The target was the Lin1233 protein.

Target sequence: MWPNQMLEMLRNKHHTSDPFELCEILNIIVTPWNLANDTNGFYKYVRRNRFIFYNSNLSDYQVKYVVAHELGHAVLHTRLNATFTKSIHWSNLSKIEVEAHQFAVNLLLSEIELDKFETKRDICLFSGIPIEMERFINL

Starting nanobody, numbered sequentially along the chain rather than by an antibody scheme: QVQLQESGGGLVQAGGSLRLSCAASGSVSIRSSMGWYRQAPGKQREFVAISLLGSNNYAGSVKGRFTISRDNAKNTVYLQMNSLEPEDTAVYYCNVEKSGRQYWGQGTQVTVSA

Predicted structure:
Amino acid sequence: MWPNQMLEMLRNKHHTSDPFELCEILNIIVTPWNLANDTNGFYKYVRRNRFIFYNSNLSDYQVKYVVAHELGHAVLHTRLNATFTKSIHWSNLSKIEVEAHQFAVNLLLSEIELDKFETKRDICLFSGIPIEMERFINL
Amino acid sequence: QVQLQESGGGLVQAGGSLRLSCAASGSVSIRSSMGWYRQAPGKQREFVAISLLGSNNYAGSVKGRFTISRDNAKNTVYLQMNSLEPEDTAVYYCNVEKSGRQYWGQGTQVTVSA
């Protein structure tokens, strides 16, 4: 509910669901950075600036989801620092990380007609959502 | 809209040095990162270096040999490449990232002979 409320407010105010356009509108600094191999990216708040760092070794396809996830932190958890690692321990995933994933999935699906797809896997392949995140797709 | 023009590429012997520059036309904020990527024949484009707000970051393969610098007044980024190796042979691309959008130059060829 809370990630969806934030998403709808942003879409209504800014008329876009593109995570890169939203970062520009919201004055969020986004940059590639050489990070550890086990790290997709991280979100940092310092001196009243919001930063999204994504690993420079990501493919263009992977970058979009990582930026959408970190944008979730920027708008839902503004003053908290957060790291998005490639290894996910689902049984211990924090509420903050669940919310960021839910935000990212809902953002990337926001302009897609879900009833045209047979499986969550097909939705992920079409929308650029990693298959392991299909658990956040609500049909 | 940002347009980027690279210069400074060329042919150099192993162990030599080159300095690349990239001038941006149009508005480039200090909040935008500026950097360099490269692409060798038959390989994917790879990260080299980036500069943002006085901080610099490098690919492991070039750390200690390459130095990125930035002149914000001129909207220009530089790459000083020392101790060049044949494996550094590639087309080098200037990159500006503005709020998740990437802008690319046409590239400049760097060739390092044995």

All structures and effects on binding described here were computed from predicted complexes, not measured.

The first candidate combined L53M in the binder's CDR2 with E97F in CDR3. L53 had rested against target F51, while E97 had touched target P32 and Y54 and hydrogen-bonded to the tyrosine. The variant was predicted to gain affinity and became the running best. M53 stayed on F51, and F97 spread across target V30, T31, P32 and Y54, although the hydrogen bonds to Y54 from position 97 and binder Q102 both disappeared. An aromatic ring plausibly suited this largely nonpolar patch better than a carboxylate, but neither mutation was tested alone.

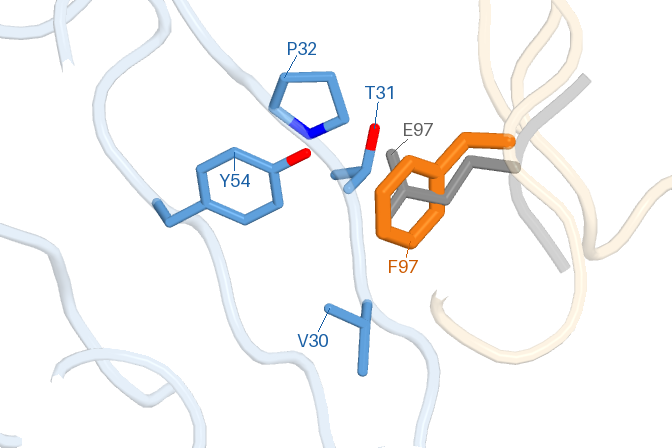
E97F beside target V30, T31, P32 and Y54, with the old side chain gray, the new one orange and the target's residues blue. In every panel, a dashed line is a polar contact in that particular model; the description keeps to bonds found in a majority of the models.

S55P changed a CDR2 serine that lay against target W33. The variant was annotated as affinity-lowering in the prediction and was set aside. Proline hardly reached the tryptophan, perhaps because its ring restricted the backbone and altered the turn of the loop.

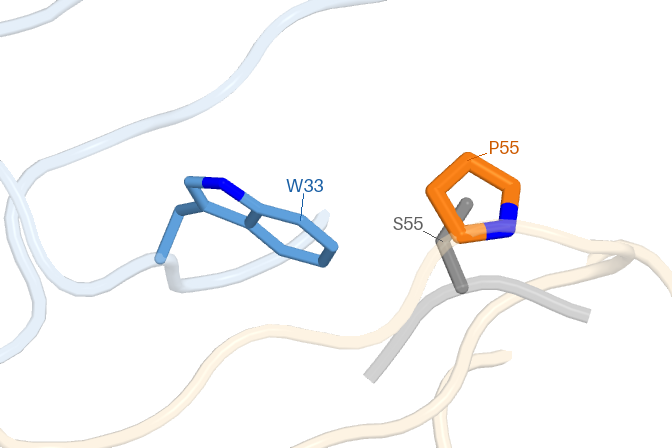
S55P and target W33.

I50V shortened a CDR2 side chain that contacted target P32 and W33. The computed outcome was a more stable complex, and V50 was carried forward. Valine kept W33 and gave up P32, while binder F97 newly reached target F20. Removing one methyl group may have let the neighboring side chains settle more favorably.

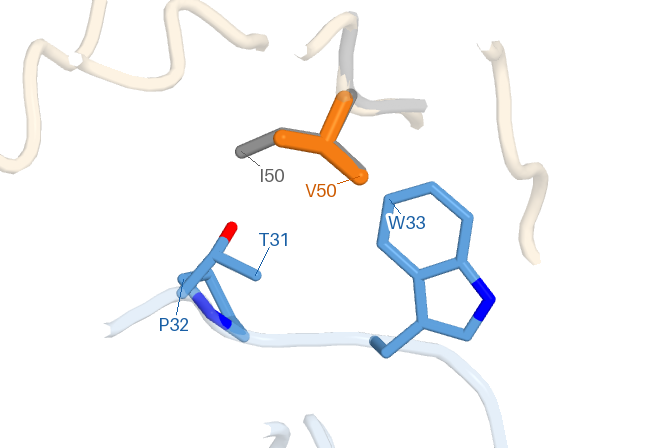
I50V with target T31, P32 and W33.

N57I replaced a CDR2 asparagine that touched target W33 and N34 and hydrogen-bonded to the N34 backbone. The variant was predicted to lose a great deal of affinity and was dropped. No reliable binding pose emerged, so its contacts could not be read. Isoleucine has no side-chain hydrogen-bonding group, and its branched bulk may have fitted poorly beside the target backbone.

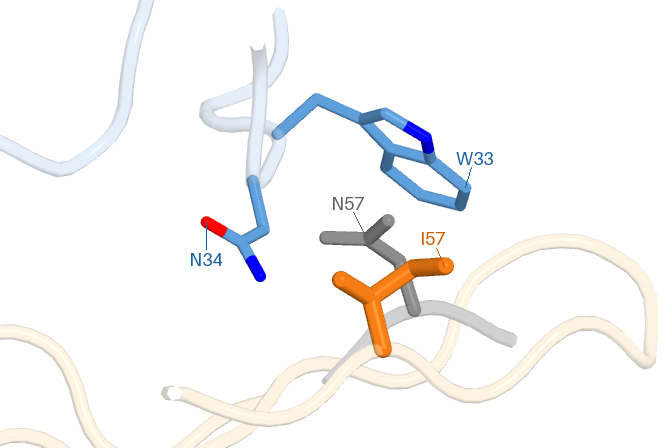
N57I with target W33 and N34.

The next candidate paired M53H with A59G, both in CDR2. M53 had leaned on target F51, and A59 had only grazed target N34. The pair was annotated as lowering predicted affinity and was not kept. H53 found no lasting partner, and G59 remained at the fringe of N34. Either a polar ring near F51 or a more flexible backbone at 59 could have been responsible.

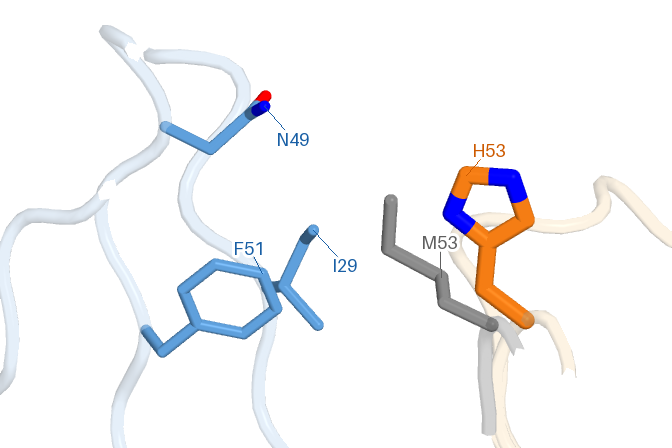
M53H with target I29, N49 and F51.

S33T added a methyl group to the CDR1 serine that hydrogen-bonded to target T31. The modelled complex was destabilized, so serine stayed. Threonine pressed against T31 without making the bond, and binder framework residue F47 traded target N34 for P32. The extra branch may have crowded a close approach to the target strand.

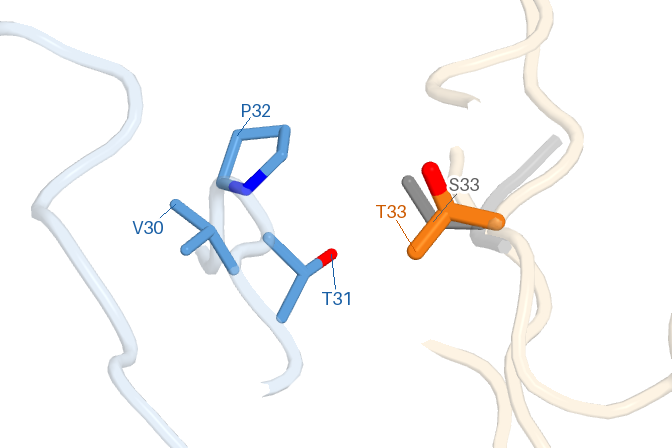
S33T with target V30, T31 and P32.

S99L altered a CDR3 serine that, in the running best, only brushed target E24. The variant was expected to gain affinity and became the new running best. Leucine lay against target N27 and I29, and its backbone hydrogen-bonded to that of target V30. Binder R101 added packing to its salt bridge with target E24, and binder F47 moved from N34 to P32. The nonpolar side chain probably helped seat CDR3 along the target strand, where the two backbones could pair.

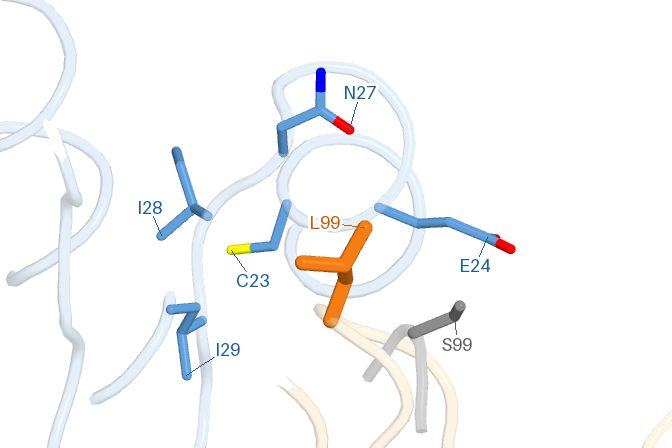
S99L with target C23, E24, N27, I28 and I29.

M53G removed the CDR2 side chain that covered target F51. The prediction classed it as roughly affinity-preserving, and the running best retained methionine. Glycine made no persistent contact, but neighboring binder L52 picked up target F53, possibly in compensation. The contact from 53 to F51 thus looked dispensable, so its loss alone was an unlikely explanation for the M53H/A59G result.

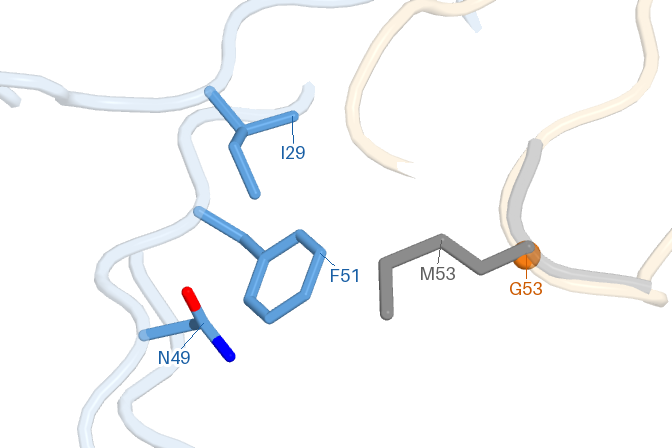
M53G with target I29, N49 and F51.

S55L in CDR2 came together with R101T in CDR3. S55 had contacted target W33, and R101 had lain against target E24 and formed a salt bridge with it. The computed complex was strongly destabilized, and both mutations were discarded. L55 scarcely met W33, and T101 had no stable contact. Binder L99 slid from target N27 and I29 to E24, binder F47 left P32, and binder M53 reached I29. Losing the charge pair may have unseated CDR3, though S55L could also have contributed.

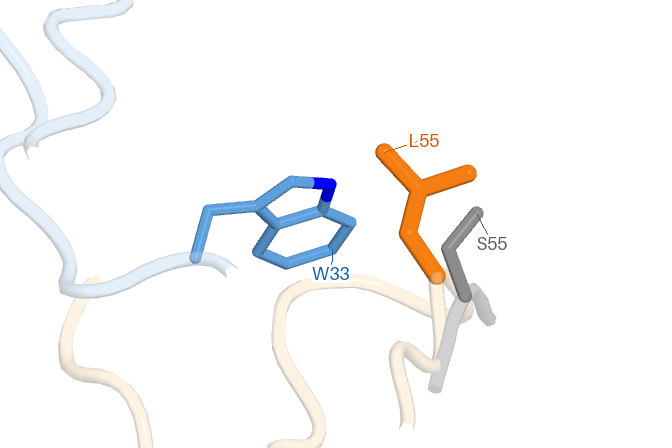
S55L and target W33.

G100Q put a side chain on a CDR3 glycine that sat loosely beside target F20, C23, E24, I28 and V30. The variant was predicted to lose affinity and was not adopted. Glutamine reached target F20 and E21, and binder Q102 regained its hydrogen bond to Y54. However, binder L99 left N27 and I29 for E24, and binder F47 shifted from P32 to N34. Making room for the side chain apparently displaced the loop.

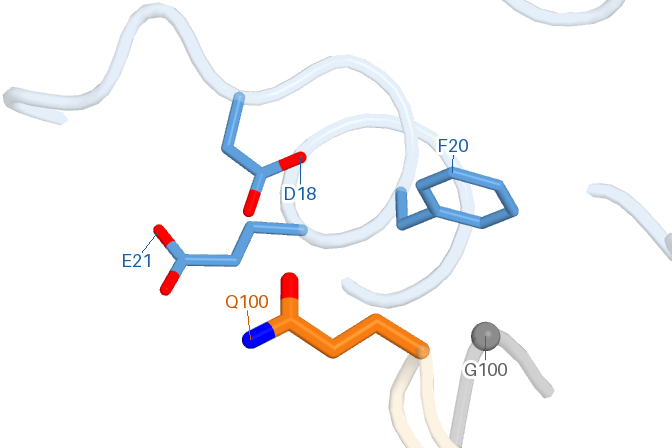
G100Q with target D18, F20 and E21, the old binder laid onto the new pose.

Another candidate introduced two tryptophans, N57W in CDR2 and G100W in CDR3. N57 had touched target W33 and bonded to the N34 backbone, while G100 had skirted the target surface around F20 and E24. The variant was annotated with a large predicted drop in affinity and was rejected. It yielded no trustworthy pose. Both positions had already responded poorly to other substitutions, so either bulky ring might have obstructed docking.

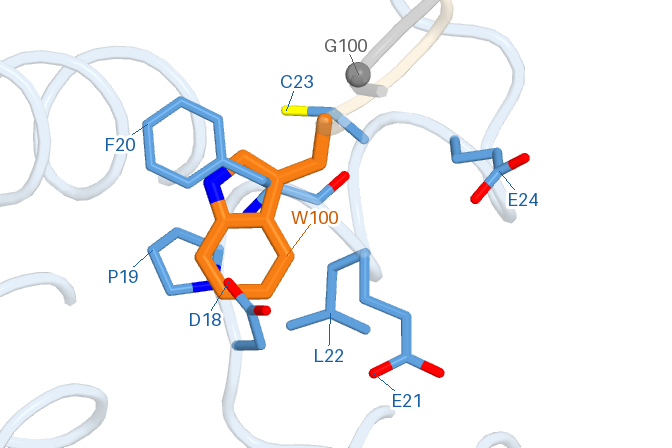
G100W with target D18 through E24, the variant laid onto the earlier design's pose.

G100N placed a shorter amide on the same glycine, with its light contacts around target F20, C23 and E24. The predicted outcome was a less stable complex, and glycine remained. Like glutamine, asparagine met target F20 and E21. Binder L99 lost N27 and gained E24, and binder F47 and F97 both lost P32. Two amides with similar effects suggested that the position needed glycine's small size or its backbone freedom.

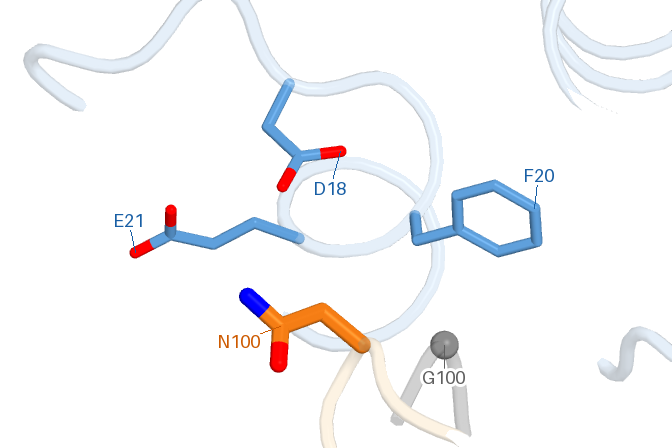
G100N with target D18, F20 and E21, the old binder laid onto the new pose.

N57S shortened the CDR2 asparagine that contacted target W33 and N34. The variant was expected to keep about the affinity of the running best, which stayed unchanged. Serine no longer packed against N34 but preserved both the W33 contact and the hydrogen bond to the N34 backbone. Set against N57I, this suggested that a compact polar side chain mattered more than the amide itself.

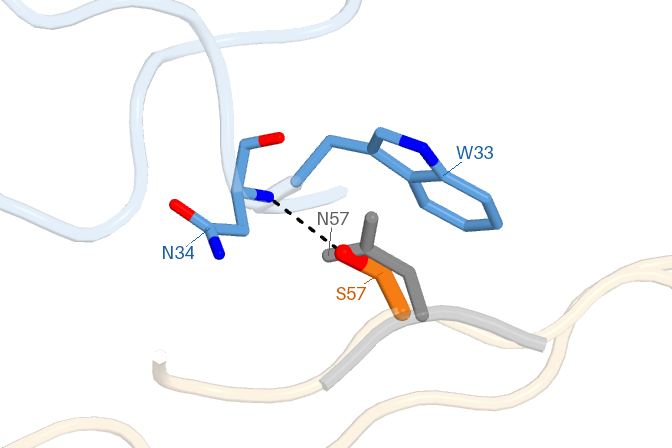
N57S with target W33 and N34.

S33A removed the CDR1 hydroxyl that bonded to target T31. The variant was annotated as approximately preserving predicted affinity and was not carried forward. Alanine only skimmed target V30 and T31. The hydrogen bond therefore seemed to contribute little, making threonine's bulk the likelier cause of the S33T result.

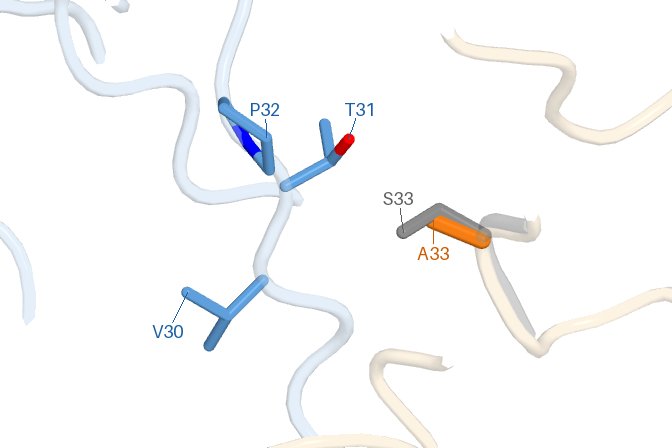
S33A with target V30, T31 and P32.

N57G in CDR2 was combined with R101T in CDR3, changing the binder residues that bonded to the target N34 backbone and paired with target E24. The modelled complex was greatly destabilized, and the running best stood. G57 lost its hydrogen bond and nearly all contact with W33, while T101 held no partner. Binder L99 again left N27 and I29 for E24, and binder F47 lost P32. Both R101T candidates fared very poorly, which implicated the salt bridge, but each carried a second mutation that could have shared the blame.

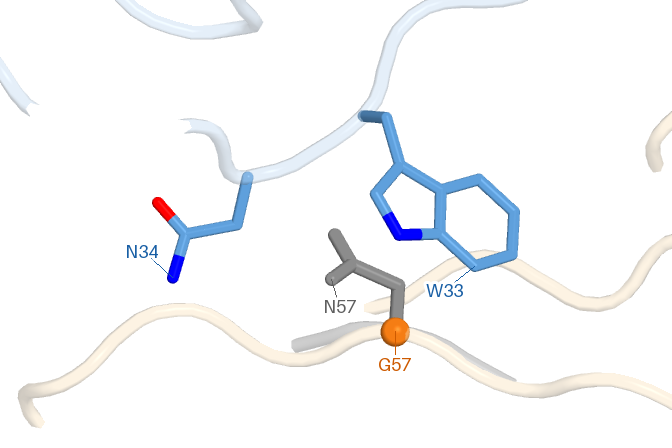
N57G with target W33 and N34.

L52R changed the CDR2 leucine nestled among target I29, T31 and F51. The variant was predicted to lose much of its affinity and was discarded. No dependable pose was obtained. A long, charged side chain was probably difficult to bury in this mostly hydrophobic site.

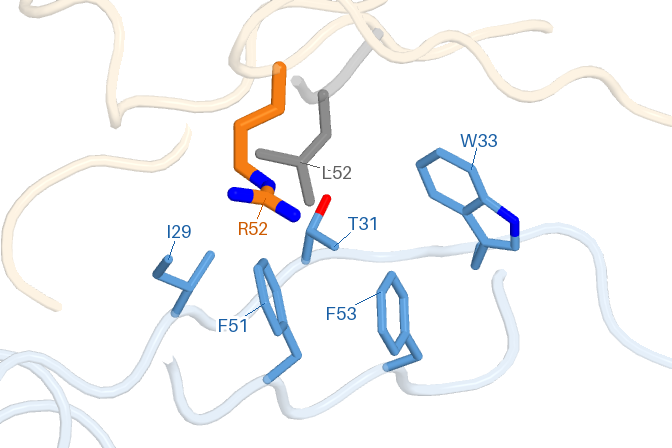
L52R with target I29, T31, W33, F51 and F53.

L52I and A59K, both in CDR2, changed that same leucine on target I29, T31 and F51 and the alanine at the edge of target N34. The pair was annotated as sharply affinity-lowering in the prediction and was not retained. I52 kept I29 and T31 but missed F51, while K59 remained marginal to N34. Binder S33 lost its bond to T31, binder S55 lost W33, and binder F97 lost P32. Branching nearer the backbone at 52 may have disturbed the fit, although the lysine could not be ruled out.

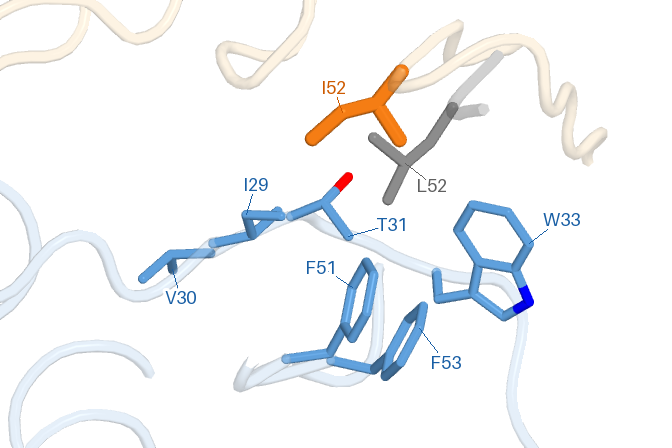
L52I with target I29, V30, T31, W33, F51 and F53.

R31T replaced a CDR1 arginine that rested on target I29 and hydrogen-bonded to target N49. The computed stability of the complex was essentially unchanged, and arginine was kept. Threonine maintained the I29 contact without the N49 bond, suggesting that neither that bond nor the positive charge was essential.

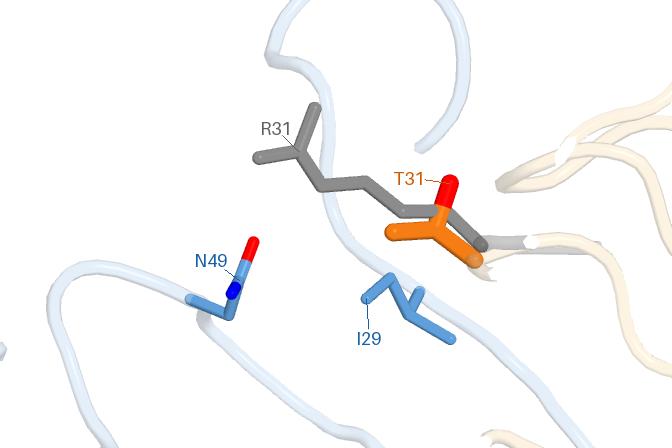
R31T with target I29 and N49.

The best design overall carried I50V, L53M, E97F and S99L. It had a confidently modelled interface and was predicted to bind far better than the starting nanobody.

Final sequence: QVQLQESGGGLVQAGGSLRLSCAASGSVSIRSSMGWYRQAPGKQREFVAVSLMGSNNYAGSVKGRFTISRDNAKNTVYLQMNSLEPEDTAVYYCNVFKLGRQYWGQGTQVTVSA

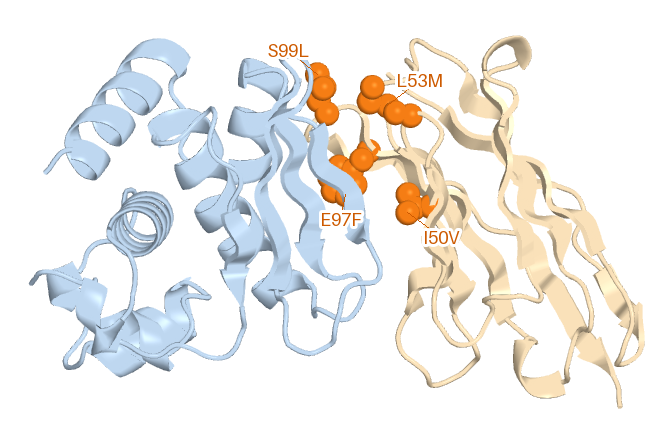
The final complex, with the target pale blue, the binder pale orange and the side chains that differ from the start as orange spheres.

The predictions favored a binder that covered the target strand from I29 to W33 and the nearby aromatic residues with closely fitting nonpolar side chains. That meant leucine at binder position 52 against target I29, T31 and F51, valine at 50 against W33, and leucine at 99 against N27 and I29, with its backbone bonded to V30. Phenylalanine at 97 spanned target F20, V30, P32 and Y54, though its benefit was seen only together with L53M.

The favored polar contacts were a compact hydrogen-bonding residue at binder 57, asparagine or serine, facing the target N34 backbone, and probably arginine at 101 opposite target E24. Binder Y58 also held N34 through its backbone but was never varied. The predictions preferred glycine at binder 100, serine or alanine at 33 and serine at 55, while tolerating threonine at 31 and glycine at 53. They disfavored arginine at 52, isoleucine at 57, proline at 55 and added bulk at 33 or 100, even where the larger side chain made new contacts.